# Side-chain changes in a nanobody designed against a bacterial DUF4160 domain-containing protein

The target was a bacterial DUF4160 domain-containing protein.

Target sequence: MSPTIFRERGYRFFFFSREESRSHVHVYCGSGEAKFWLEPEIELAKNYHLSRTQLKEIEGIIEAHYHELKSAWQRHFGS

Starting nanobody, numbered sequentially along the chain: QVQLQESGGGLVQAGGSLRLSCAASGRTFDTLTMGWFRQAPGKEREFVAAIGWSGDITNYADSVKGRFTISRDNAKNTVYLQMNSLKPEDTAVYYCAAADRRGRLGIYAYWGQGTQVTVSS

Predicted complex (target, then binder):
Amino acid sequence: MSPTIFRERGYRFFFFSREESRSHVHVYCGSGEAKFWLEPEIELAKNYHLSRTQLKEIEGIIEAHYHELKSAWQRHFGS
Amino acid sequence: QVQLQESGGGLVQAGGSLRLSCAASGRTFDTLTMGWFRQAPGKEREFVAAIGWSGDITNYADSVKGRFTISRDNAKNTVYLQMNSLKPEDTAVYYCAAADRRGRLGIYAYWGQGTQVTVSS
Repeated sequence: MSPTIFRERGYRFFFFSREESRSHVHVYCGSGEAKFWLEPEIELAKNYHLSRTQLKEIEGIIEAHYHELKSAWQRHFGS
Repeated sequence: QVQLQESGGGLVQAGGSLRLSCAASGRTFDTLTMGWFRQAPGKEREFVAAIGWSGDITNYADSVKGRFTISRDNAKNTVYLQMNSLKPEDTAVYYCAAADRRGRLGIYAYWGQGTQVTVSS
């Protein structure tokens, strides 16, 4: 349904909808889902069943893919 | 607080290879995501590559995938960019950068002064 931006270590990163202007990314794996804000900094917005260890791992992945995520947001929602 | 110093730039023929290094000084290098950016004259700075603090996660701009490899040596507080199959369009000043998860206006808070790479045809 929502387009996948990328997958890393079993997590799927995608944009859900343009419900707000603040850039963000959703993360899904088999055990749960989370939402992270991308600006002004990487910040957990919501968490459904992901562990602290998983969230820290996801934060590192977002950080390494930060420019890709920001560019994808602009392409997907900026026009 | 982190200070970054790039080296290894120079003039190289198209099709050639070059290896850039970025030495970091300061605390906690092994907790930082590192990246390389570049800026050609008259253009906006663009992302090239990033590597997570453990070295396990890498990401590349589409224009360099398959040609450039980012790596790190946490014992030496150094990140590298191996550039193969260089093209004239790779000509730019290359900047090393370090992320801080709480950085303002984006996550890359620390920047080096840059090293020039010139690829001749």

All structures and binding outcomes described here were computed, not measured.

## CDR1, CDR2 and the loop contacts of CDR3

T33I+W53R was compared with the starting nanobody, and the predicted advantage went to the variant. In CDR1, T33 had hydrogen-bonded to target E63, whereas I33 lay against both E63 and Y66. In CDR2, W53 had rested on target G60, whereas R53 formed salt bridges with target E59 and E63, a natural pairing for this acidic helix face. The binder also shifted, losing a salt bridge from its D56 to target R9, so neither change could be credited alone. The variant became the working design.

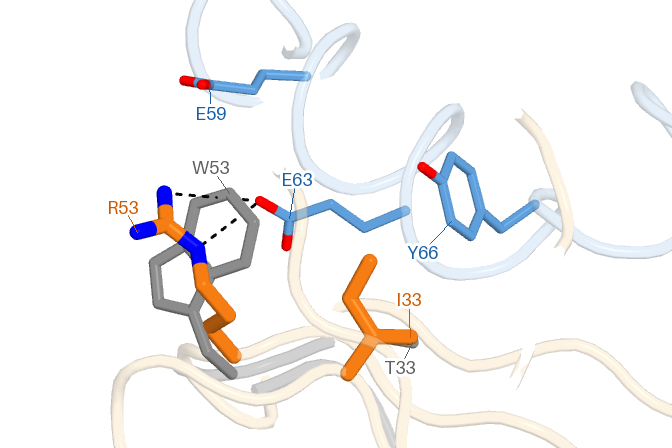
T33I+W53R near target E59, E63 and Y66, with the old binder laid onto the new pose, old side chains gray, new ones orange and target residues blue. These views use one predicted model apiece and draw its polar contacts as dashes; the text goes by what most predictions agree on, which may be fewer bonds.

When I57Y+I107E was applied, predicted binding went up. The larger ring of Y57 in CDR2 kept the isoleucine's contacts with target R9, G60 and I61 and extended to target E57. In CDR3, I107 had leaned on target K70, while E107 only grazed Y66. Binder N59 traded a hydrogen bond to the backbone of target A64 for bonds to H65 and E68. Broader coverage by the tyrosine may have helped, and both changes were kept.

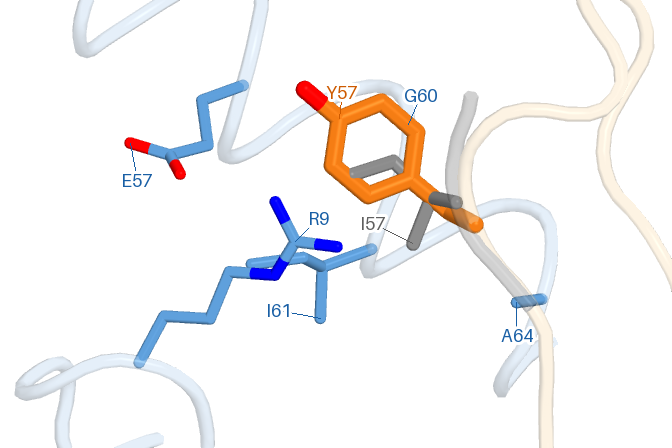
I57Y with target R9, E57, G60, I61 and A64.

In the G52A variant, modelled recognition of the target was better than in the working design. This CDR2 glycine had made only glancing contact with target E63 and A64, while alanine fitted against G60 and E63. The added methyl group probably filled a small gap beside the helix. A52 was carried forward.

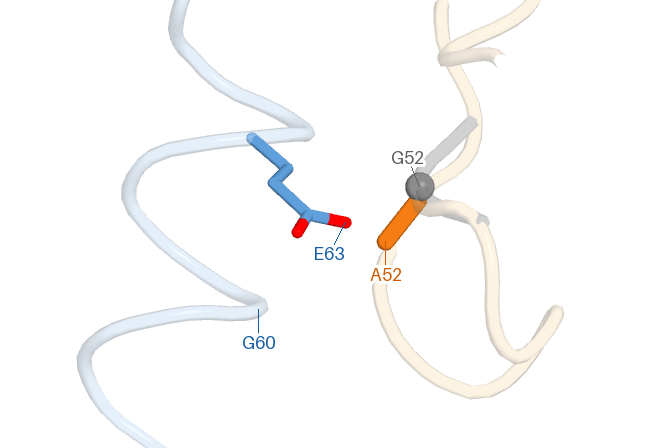
G52A beside target G60 and E63.

D30E+G103N against the working design was a predicted tie. Neither acid at CDR1 position 30 touched the target consistently. In CDR3, G103 had formed a main-chain hydrogen bond with target P40, which N103 only brushed, and neighboring binder residues lost contacts with target E41 and I42. These losses apparently cost little. The changes were not adopted.

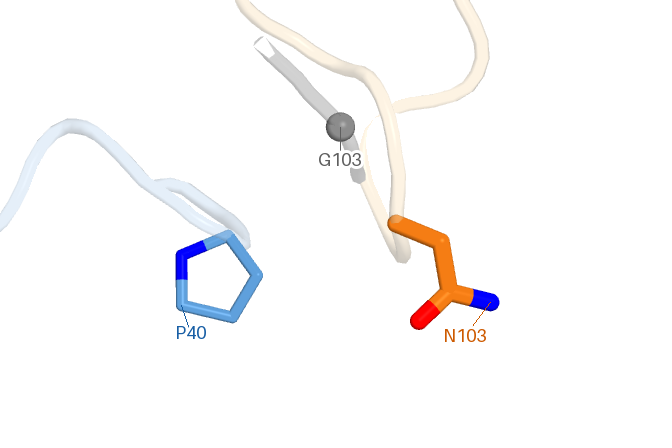
G103N beside target P40.

## CDR2 along the helix face

With A52K+R53H, predicted binding dropped sharply. Binder A52 had sat against target G60 and E63, and R53 had paired with target E59 and E63. The variant had no reliable pose from which to read new contacts. A lysine may have been too long for the alanine's space, and histidine, shorter and mostly neutral, would be a poor substitute in the salt bridges. The pair was discarded.

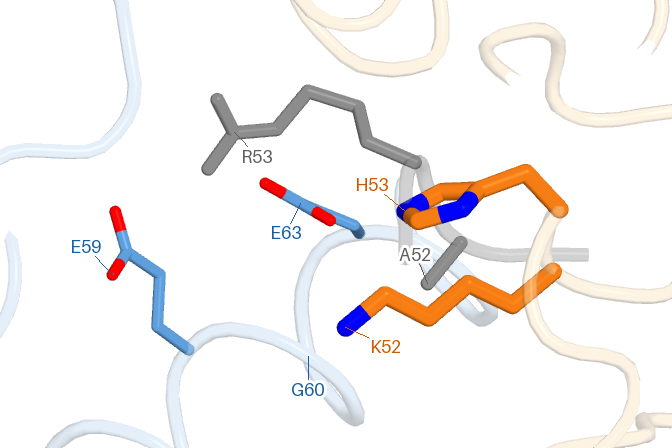
A52K+R53H with target E59, G60 and E63.

In the A50M+T58W variant, predicted recognition was far poorer than in the working design. In CDR2, A50 had lain directly on target A64, which T58 scarcely reached. The variant could not be placed with confidence. Crowding at this close approach was a plausible cause, though either larger side chain could have been responsible. Neither was kept.

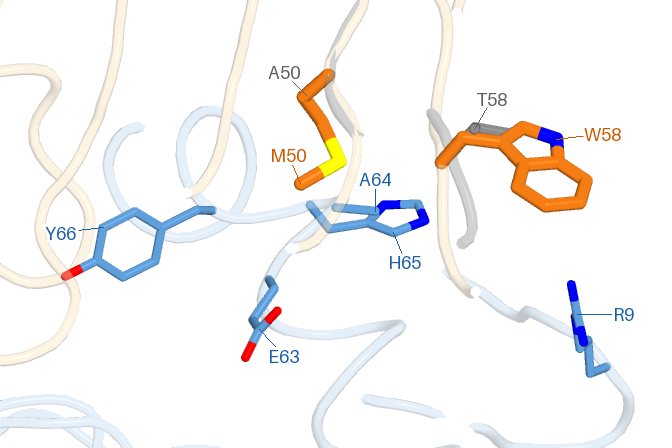
A50M+T58W laid onto the earlier design's pose, with target R9, E63, A64, H65 and Y66.

## Around target Y66 and A64

Between I33F+A99K and the working design, the predicted advantage lay with the variant. Binder F33 retained the contacts with target E63 and Y66 and added I42, suggesting that an aromatic ring spanned the helix and adjacent loop better. K99 in CDR3 lay against target Y66, as the alanine had. Further along CDR3, L105 reached target S23, the G106 backbone hydrogen-bonded to Y66, and E107 formed a salt bridge with target K70. Although binder N59 lost its bonds to H65 and E68, the variant became the working design.

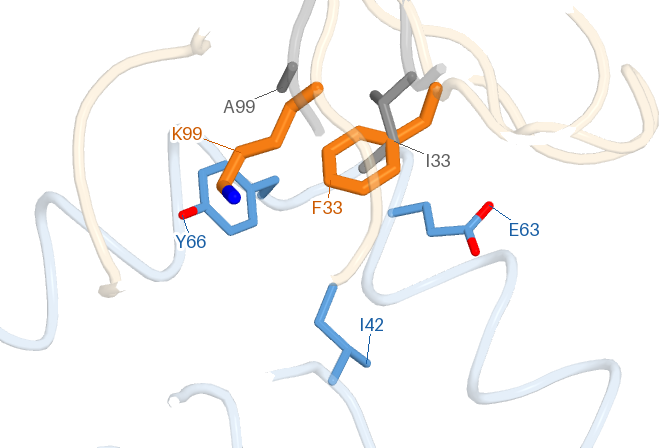
I33F+A99K with target I42, E63 and Y66.

Applying L105V+Y108W to CDR3 lowered predicted binding greatly. L105 had nestled among target S23, L38, Y66, K70 and W73, with its backbone hydrogen-bonded to E39; the shorter valine touched only E39. Binder Y108 had rested on target Y66, whereas W108 just skimmed H67. Both positions thus let go of Y66, but their shares of the loss could not be separated. The working design was retained.

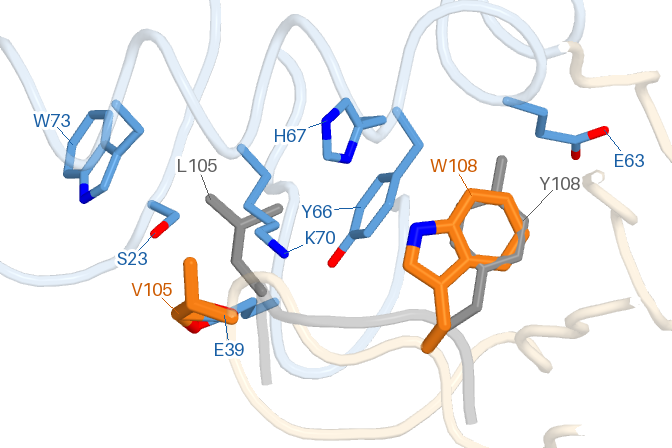
L105V+Y108W with target S23, E39, E63, Y66, H67, K70 and W73.

In the A50W variant, modelled recognition fell far below that of the working design. Binder A50 had met target A64 at close range, and with tryptophan no dependable pose emerged. This single change, consistent with the earlier methionine variant, suggested that position 50 had room for little more than a methyl group. Alanine stayed.

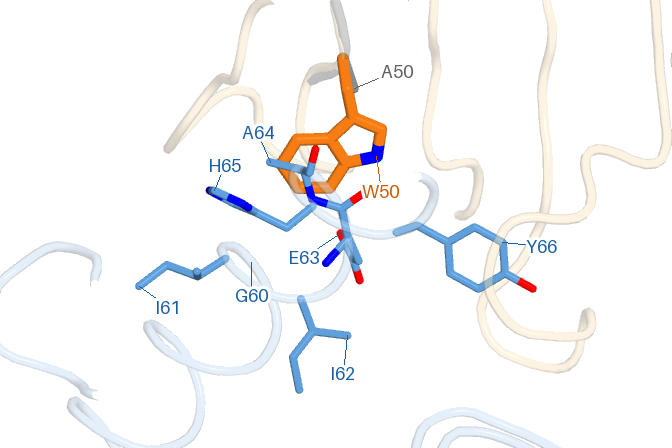
A50W laid onto the earlier design's pose, with the target helix from G60 to Y66.

## The acidic helix face and the P40–I42 loop

R53S+Y57V against the working design gave a predicted advantage to the working design. Binder S53 still hydrogen-bonded to target E63 but could not replace the arginine's salt bridges with E59 and E63. Binder V57 kept target R9, G60 and I61, gained A64 and lost E57. The missing charge pairs, the smaller side chain at 57, or both probably explained the decline, and the pair was rejected.

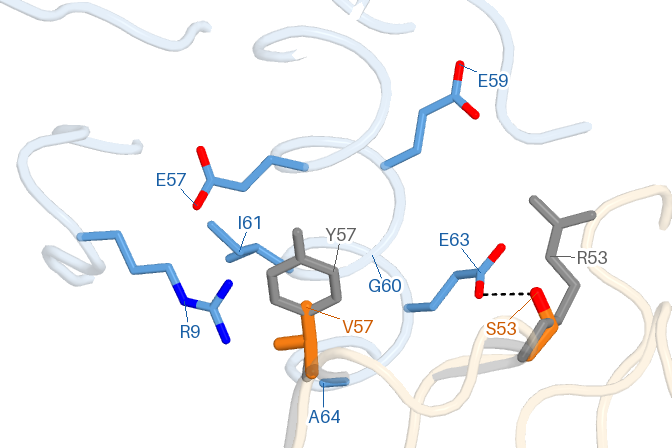
R53S+Y57V with target R9, E57, E59, G60, I61, E63 and A64.

When K99I+R101G was introduced into CDR3, predicted binding went down. I99 touched target Y66 much as the lysine had. R101, however, had lain on target I42, hydrogen-bonded to its backbone and formed a salt bridge with target E59, while glycine held no lasting contact. Nearby binder residues also lost target P40, E41 and S23. Removal of the arginine was the likelier cause, although it was not tested alone. Neither change was retained.

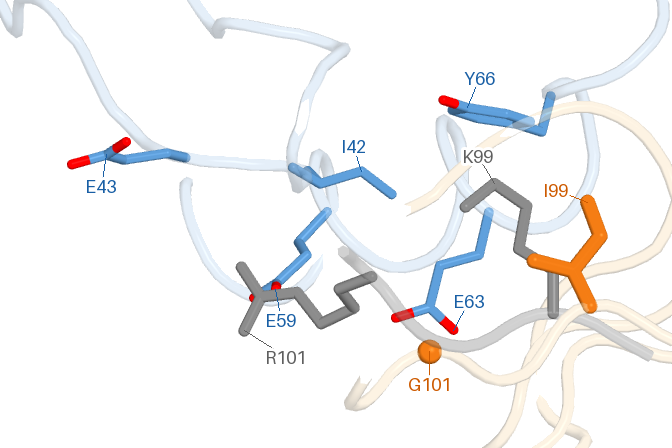
K99I+R101G with target I42, E43, E59, E63 and Y66.

In the F33R+L105F variant, predicted recognition was much poorer than in the working design. Binder R33 still met target I42 and E63 but no longer Y66. F105 made none of the leucine's contacts, and binder R101 lost its hold on target I42. The arginine may have suited this partly nonpolar patch poorly, or the rigid phenylalanine may have displaced CDR3. The variant was set aside.

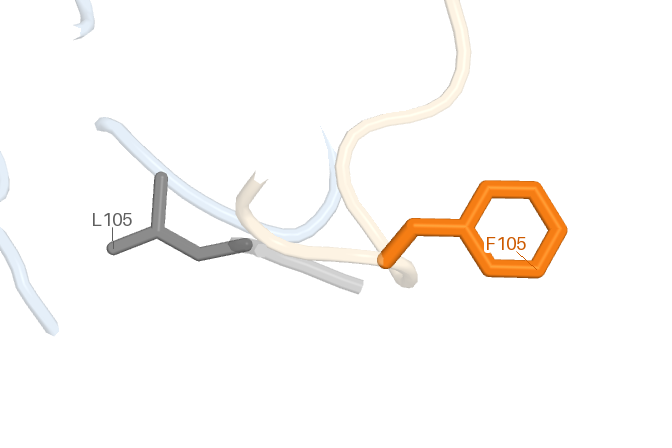
L105F, with the old binder laid onto the new pose and no target residue close enough to be drawn.

## CDR2 and CDR3 at the interface margins

Y57R against the working design gave a large predicted advantage to the working design. Binder Y57 had covered target R9, E57, G60 and I61, and the arginine variant yielded no trustworthy pose. Isoleucine and valine had both sat on this patch, so the result suggested a need for an uncharged, largely nonpolar side chain, perhaps because arginine was repelled by target R9. Tyrosine was kept.

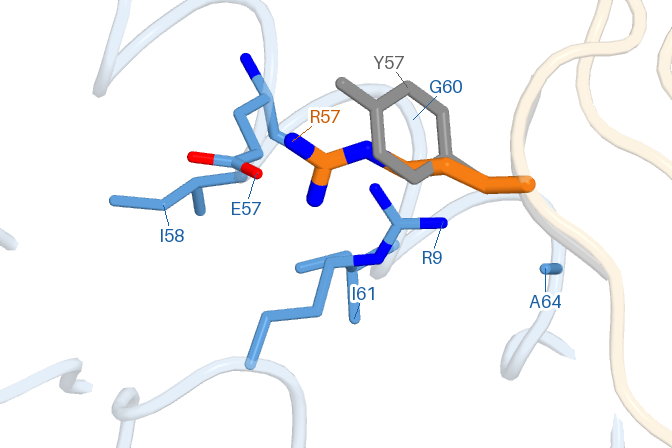
Y57R laid onto the earlier design's pose, with target R9, E57, I58, G60, I61 and A64.

With R53N+G103E applied, predicted binding fell steeply. Binder N53 made no stable contact in place of the salt bridges to target E59 and E63, and E103 lost the glycine's main-chain bond to target P40. The pose shifted, and binder R101 left target I42. Because that P40 bond had been lost earlier at little cost, the likelier causes were the missing arginine and the new negative charge near target E39 and E41. The pair was dropped.

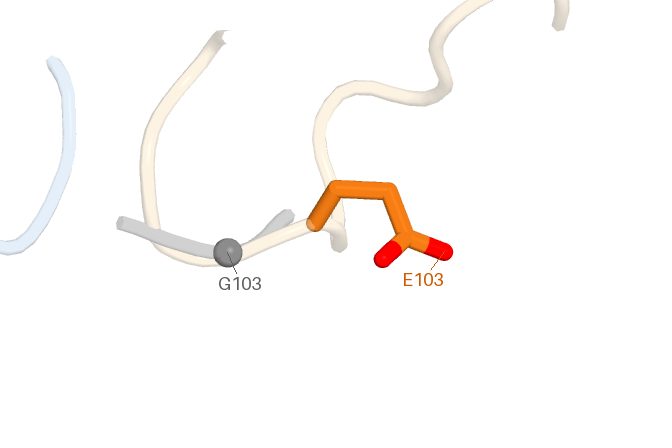
G103E, with the old binder laid onto the new pose and no target residue close enough to be drawn.

In the L105K variant, modelled recognition was about equal to that of the working design. The lysine made no persistent contact, giving up the leucine's site by target L38, Y66 and W73, and CDR3 lost main-chain bonds to target P40 and I42. Binder N59 regained its hydrogen bonds to target H65 and E68, but the contacts did not fully explain the tie. Loss of the leucine's contacts alone therefore seemed insufficient to account for the valine and phenylalanine variants. L105 remained.

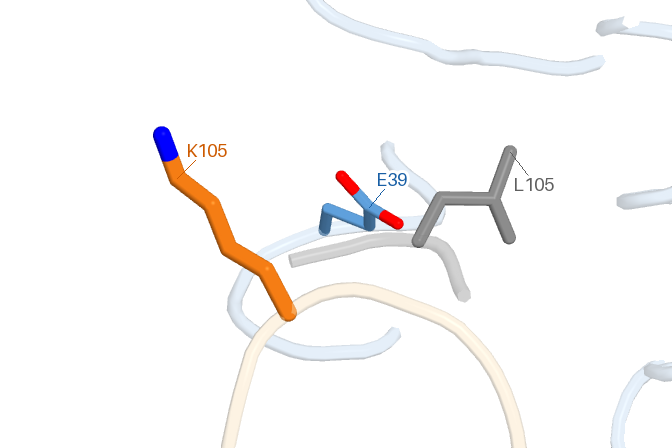
L105K near target E39, with the old binder laid onto the new pose.

N59R+R104S against the working design came out heavily in favor of the working design in the prediction. N59 in CDR2 had lain against target A64 and H65, and the backbone of R104 in CDR3 had hydrogen-bonded to target Y66. No credible pose was found for the variant. A long arginine may have crowded the helix, or serine may have altered the CDR3 loop. Neither change was adopted.

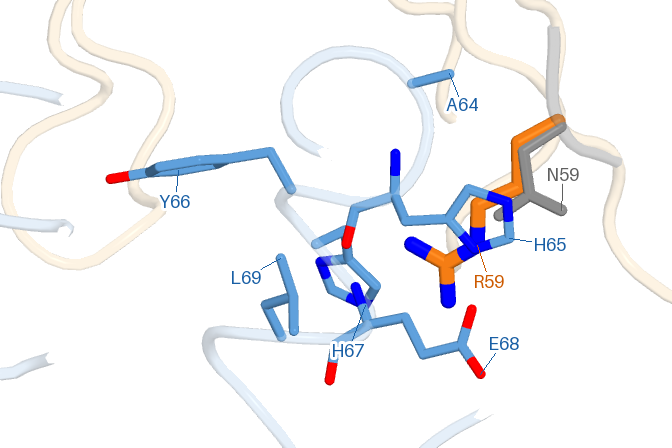
N59R laid onto the earlier design's pose, with the target helix from A64 to L69.

## The final interface

The best design was the one reached with I33F+A99K. It differed from the start by T33F+G52A+W53R+I57Y+A99K+I107E and was predicted to bind far better, with a confidently modelled interface.

Final sequence: QVQLQESGGGLVQAGGSLRLSCAASGRTFDTLFMGWFRQAPGKEREFVAAIARSGDYTNYADSVKGRFTISRDNAKNTVYLQMNSLKPEDTAVYYCAAKDRRGRLGEYAYWGQGTQVTVSS

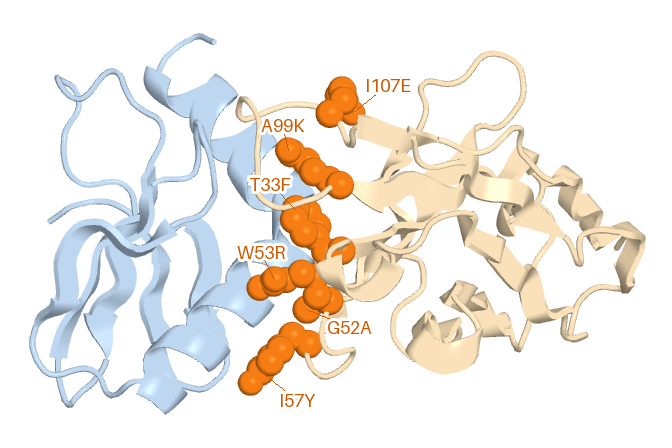
The whole final complex, with the target pale blue, the binder pale orange and side chains that differ from the start shown as orange spheres.

The predictions favored a binder that covered the target's helical surface from E57 to K70 and the neighboring E39–I42 loop. Arginines at binder positions 53 and 101 complemented target E59 and E63, with R101 also holding I42. Aromatic rings suited position 33, across target I42, E63 and Y66, and position 57, over target R9, G60 and I61. Alanines at 50 and 52 fitted the close approach to target A64 and G60.

Binder K99 and Y108 flanked target Y66, E107 paired with target K70, and framework F37 and F47 rested on target H67, although none was tested alone. Leucine at 105 made extensive contacts, but lysine there was predicted to do about as well.

The predictions most directly disfavored bulk at binder position 50 and arginine at 57. Evidence from paired changes also argued against removing R53 or R101, enlarging positions 52, 58, 59 or 108, putting arginine at 33, or placing an acid at 103 beside the target's acidic loop.